Editing a nanobody against an actinomycete DNA hydrolase

The target is a DNA hydrolase from Actinomycetes, or possibly one domain of it. Its binding site spans strands, loops and a helix near the end of the chain.

Target sequence: MSETFETIRYTADVVLIDTNGRVLLIERGWDPYEGCWALPGGHVDPGETSRAAAARELEEETGVPVAADELRQLGVWDAPGRDPRGRYVTVAYLAVVPAGTPTTAGDDARRAEWWPLDALPTLAFDHADILAAI

Starting nanobody, numbered sequentially like the target: QVQLVESGGGLVQPGGSLRLSCVASGFTFDAVLMNWFRQAPGKEREFVAGVLLKFSITYYADSVKGRFTVSRDDAKNTVYLQMNSLKPEDTGVYYCKRIGLFSGDDLWGQGTQVTVSS

Predicted structure:
């Protein structure tokens, strides 16, 4: 008997809050959700934990170095339709950094900006639900 | 409806201690962060310490680490700032700030004066 498994794309995202009550977000340059804002994050690589992926993707996309052991796991979001591209599961992580922490200018056509938690832009995917959990 | 009231400030000698309180009042409370800021005369308001309430994650400015501690009493809707080993450069008006999610403008208290002088 063969077994059938659903293909699931495994990702990690970071809710990075600064000491002034802002969250770091990335402007999406492509569909889905072109022009909306998303948490820093991406695919977990083969052999990588979601915690390590969260730290790596945060630094790659924004230039902000947060050690993986300083990230606190916030939860898992696995609703089947949360990503229109396919079945995605993300583990979200949380950290707090000083206000004024430098970020990388968007040299890959992606823009990282700090947004007030009480005045958020339009968010991609289910990232509003992730932020509601903090 | 929600108000923040700071108290516990005063005049203290260098090396002394004070405990500030920030009491939240009102029927609806949806804060995510409760932060302490201070403002010395002629200077901009600066971050001191805070807490991410749901997870009780505390964080501190470098200038106060090891000397100040944030704590809370949920039964009293109060966040505290315990200030030990006070220095003259800690002088200023201390404000608490409530930061909510999705809810619009931040909420500040009116402040309490802390003076560290011999």

Every structure and binding outcome here is computed, with nothing measured. Each step edits the best design so far and is compared with it.

Would N35Y in CDR1 and G100M in CDR3 make binding worse or better? Far worse, the prediction says, so the starting design stays. Binder N35 hydrogen-bonds to the backbone of target T19, whereas tyrosine bonds to the backbone of target D18 and leans on T19. Position 100 only grazes the target either way. Binder V32 and F55 lose contacts, suggesting that added bulk disturbs the fit, though neither edit can be blamed alone.

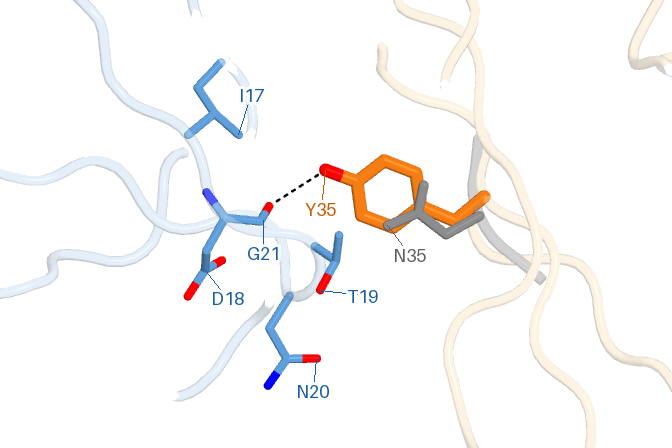
N35Y beside target D18 and T19, with the old side chain gray, the new one orange and target residues blue. Throughout, dashed lines are the polar contacts of just the one model drawn; the description keeps to bonds found in a majority of the models.

How do L52M in CDR2 and L101F in CDR3 alter the interaction? The modelled interaction is enhanced, and both edits are kept. Methionine retains target L94 and adds I17. Phenylalanine retains target L117 and trades A132 for L131 and I134. Wider nonpolar coverage from the pair may outweigh binder F102 losing its packing and its backbone hydrogen bond to target L117.

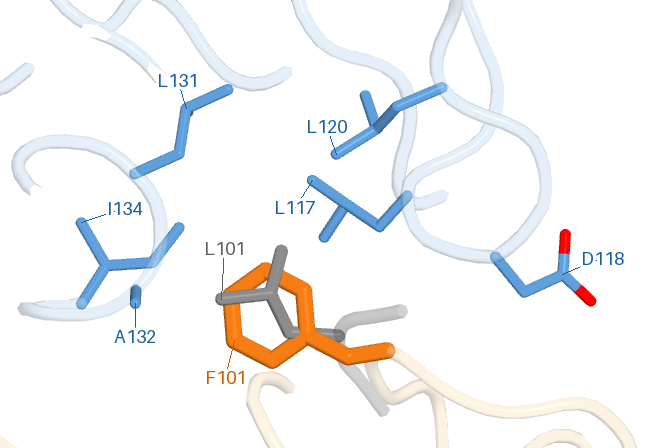
L101F among target L117, L131, A132 and I134.

Is S103T in CDR3 an upgrade? No, it is predicted to be a sideways move, and serine stays. Both side chains merely brush target D118, so the extra methyl group probably has little to rest against.

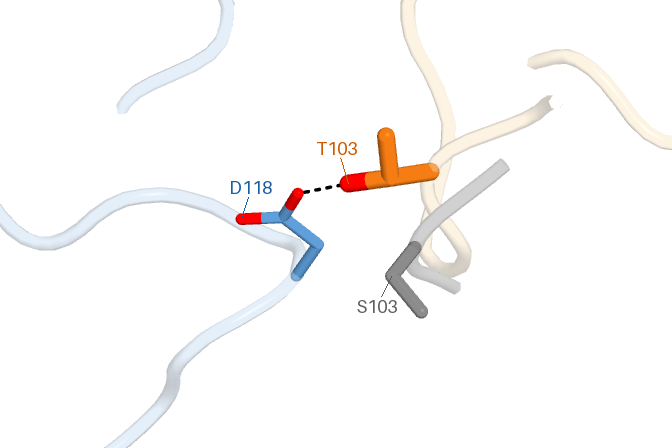
S103T near target D118.

Would F55N in CDR2 and F102W in CDR3 hurt or help? Predicted binding is worse, and neither is kept. Binder F55 lies against target R72, L74, L94 and I134, while the small, polar asparagine hardly reaches that patch. Position 102 only skims target D118 with either ring. Lost packing at 55 is a plausible cause, though the edits are not separated.

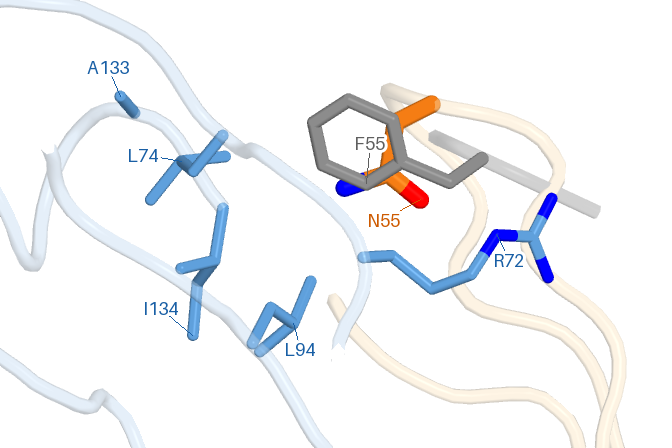
F55N facing target R72, L74, L94 and I134.

What does M52F in CDR2 do to the interaction? It enhances the computed interaction and is carried forward. Methionine touches target I17 and L94, while phenylalanine covers L94 and V96. A broad, rigid ring likely suits these nonpolar strand residues better than a flexible chain.

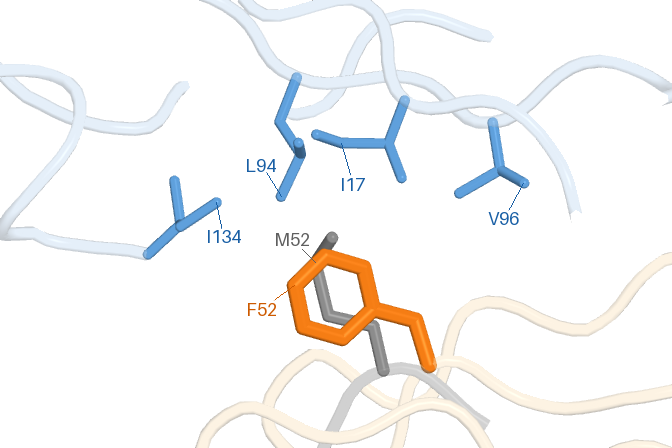
M52F against target I17, L94 and V96.

Does F55Y in CDR2 improve on the best design so far? No, it is a predicted downgrade and is dropped. Tyrosine keeps target L74 and gains a hydrogen bond to the backbone of target A133. It gives up packing on target L94 and I134, along with a backbone hydrogen bond to R72. The hydroxyl seems a poor trade on this greasy patch.

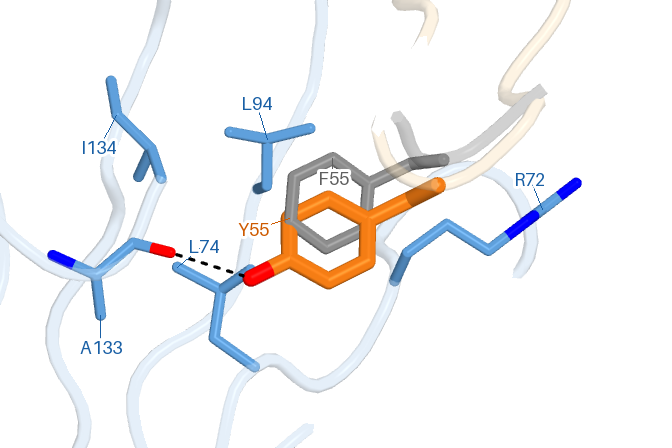
F55Y near target L74, L94, A133 and I134.

Would L33Y in CDR1 leave the binder worse or better? Far worse in the prediction, so leucine stays. Leucine rests on target T19, while tyrosine reaches target I17, G21 and L117 and hydrogen-bonds to the backbone of D18. Binder F101 loses target G21, which could reflect crowding, but the contacts do not explain so large a drop.

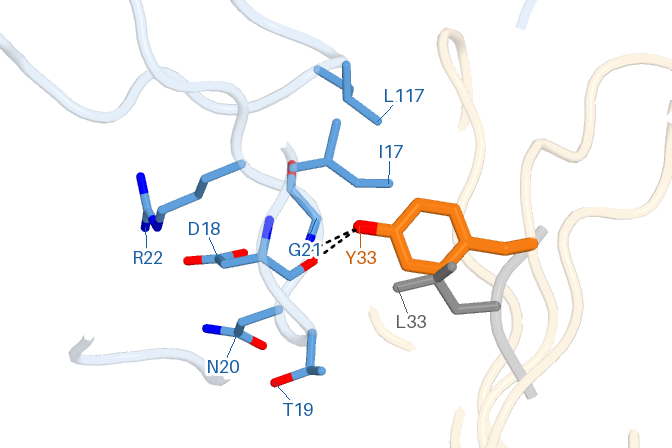
L33Y beside target I17, D18, T19, G21 and L117.

How does F55L in CDR2 change the interaction? It is predicted to strengthen it, and leucine joins the best design so far. Leucine holds target L74 and I134 but gives up L94 and the backbone bond to R72. Meanwhile binder V32 gains target L117 and I134, and binder F52 gains target I17. A smaller side chain that is still nonpolar may let its neighbours settle closer.

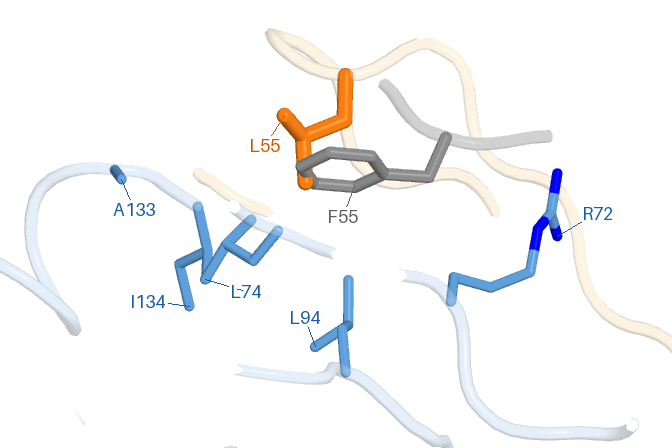
F55L among target R72, L74, L94 and I134.

Are K54V in CDR2 and S103Y in CDR3 an upgrade? No, together they are a predicted downgrade and are discarded. Valine touches target I134 as lysine does, but lacks its hydrogen bond to the backbone of target A132. Tyrosine at 103 loses even serine's faint contact with target D118. Binder L55 also slips off target L74 and I134. Lysine may help anchor CDR2, though its role is not isolated.

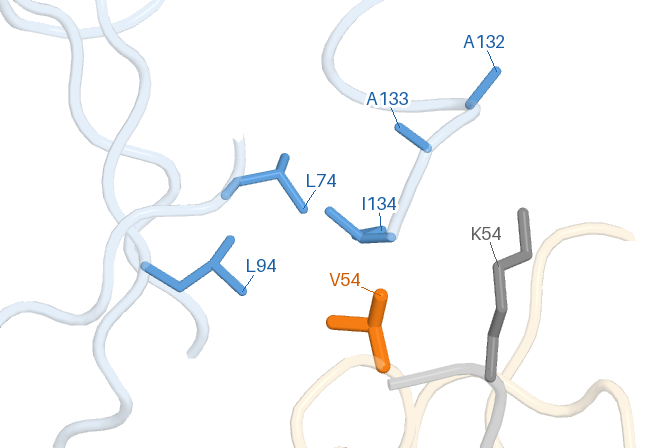
K54V beside target A132, A133 and I134.

Would F102K in CDR3 weaken or strengthen binding? It weakens predicted binding, so phenylalanine stays. Like the ring, lysine only grazes target D118, and no salt bridge appears despite the opposite charges. Binder V32 and F52 both lose target I134, so the cost may be indirect.

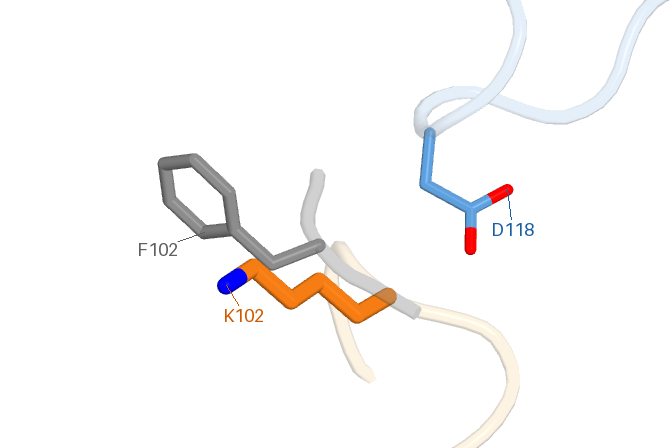
F102K near target D118.

What effect does L55E in CDR2 have on the interaction? The computed interaction is greatly diminished, and the edit is dropped. Leucine sits against target L74 and I134, but with glutamate the binder has no reliable placement, so new contacts cannot be read. Burying a charge against these nonpolar residues would probably be costly.

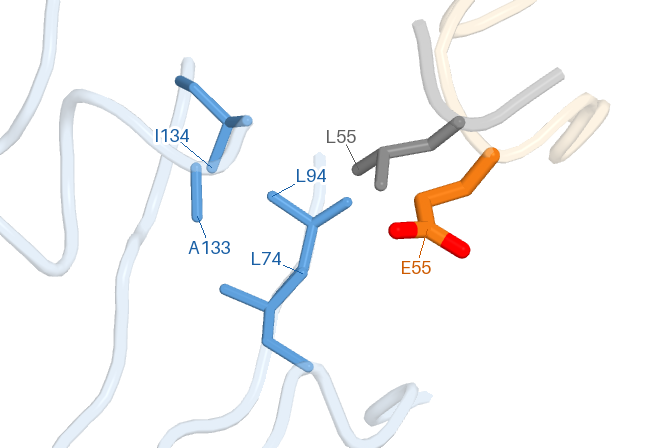
L55E by target L74, L94 and I134.

Is V32S in CDR1 a step up? No, it is a large predicted downgrade, and valine stays. Valine nestles against target L117 and I134, while serine makes no lasting contact. The binder shifts, with its F52 leaving target I17 and its L55 leaving target I134. Valine's small nonpolar branch appears to hold the surrounding packing in place.

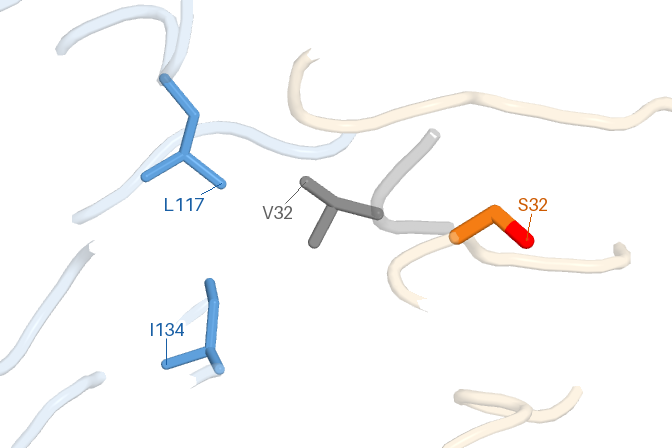
V32S near target L117 and I134.

Would I57V in CDR2 make binding worse or better? Neither, by prediction, so isoleucine stays. Both residues lie against target R72, suggesting that this contact does not need isoleucine's extra carbon.

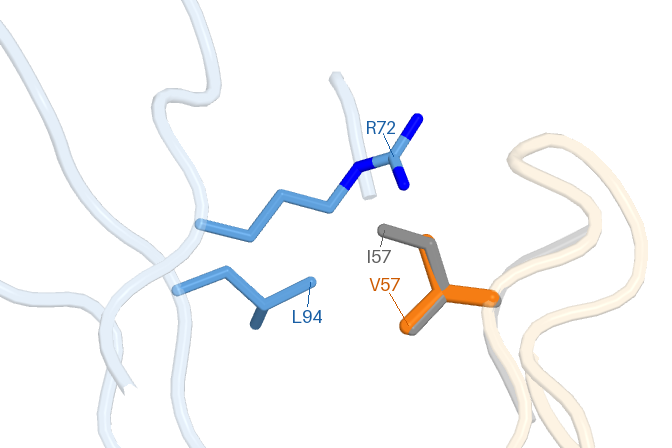
I57V near target R72 and L94.

How do V32S in CDR1 and F101L in CDR3 together affect the interaction? The modelled interaction is diminished, and neither is kept. Serine again loses target L117 and I134, and the binder again shifts. Leucine at 101 keeps target L117 and gains G21 but gives up A132 and I134. The predicted loss is milder than with V32S alone, so it cannot be pinned on F101L, and the contacts do not explain the difference.

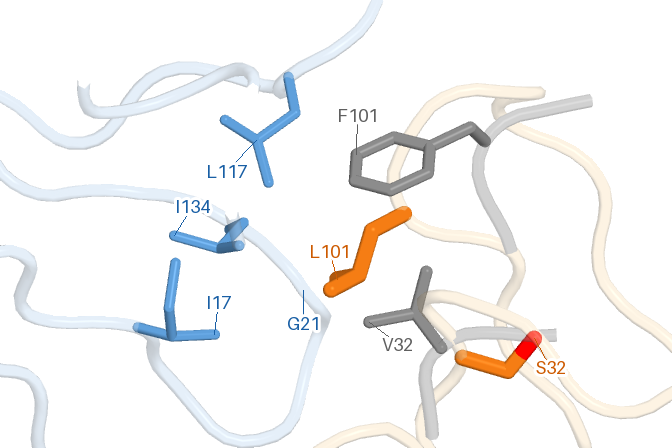
F101L and V32S near target I17, G21, L117 and I134, with the old binder laid onto the new pose.

Do F52H and Y59R, both in CDR2, make an upgrade? No, they are a large predicted downgrade and are discarded. Binder F52 covers target I17, L94, V96 and I134, and binder Y59 rests on target V96. The variant has no trustworthy bound position. Polar histidine and charged arginine probably suit this nonpolar surface poorly, though their separate effects are unknown.

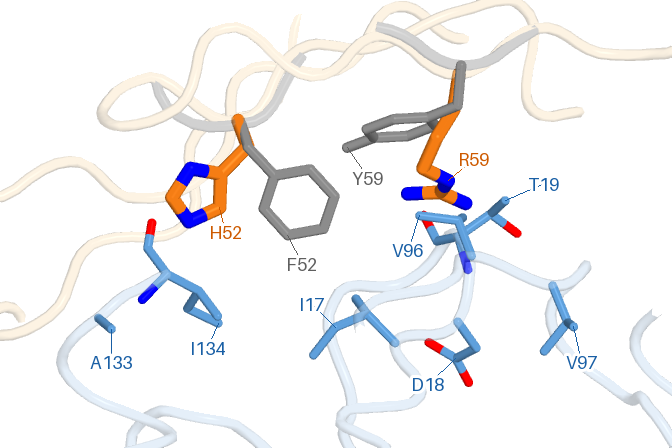
F52H and Y59R near target I17, T19, V96 and I134, with the variant laid onto the earlier design's pose.

The best design overall carries L52F (by way of methionine), F55L and L101F. It is predicted to bind far better than the start, with a confidently modelled interface.

Final sequence: QVQLVESGGGLVQPGGSLRLSCVASGFTFDAVLMNWFRQAPGKEREFVAGVFLKLSITYYADSVKGRFTVSRDDAKNTVYLQMNSLKPEDTGVYYCKRIGFFSGDDLWGQGTQVTVSS

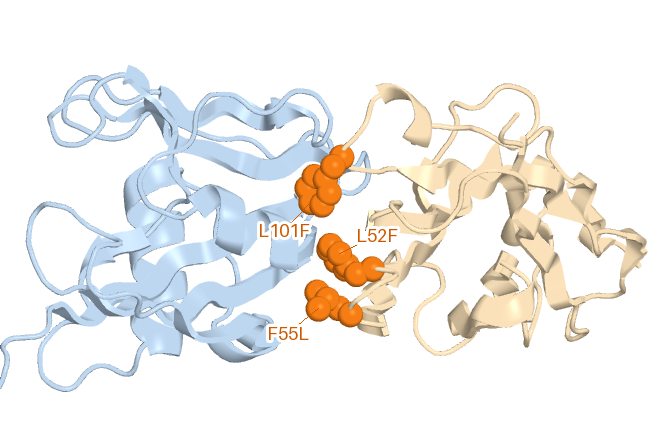
The final complex, with the target pale blue, the binder pale orange and side chains that differ from the start as orange spheres.

What does this target want from a binder? The predictions favor well-fitted nonpolar side chains converging on target I134. These are valine at binder 32 against target L117, phenylalanine at 52 over target I17, L94 and V96, and leucine at 55 against target L74. Phenylalanine at 101, though introduced in a pair, covers target L117 and A132. Around them, binder N35 and K54 hydrogen-bond to the target backbone, and binder Y59 rests on target V96.

Binder 57 tolerates valine and 103 tolerates threonine, with no predicted gain. The predictions disfavor polar or charged replacements at 32 and 55, tyrosine at 33, lysine at 102, and the paired swaps N35Y with G100M and F52H with Y59R. They reward fit over extra contacts or hydrogen bonds alone.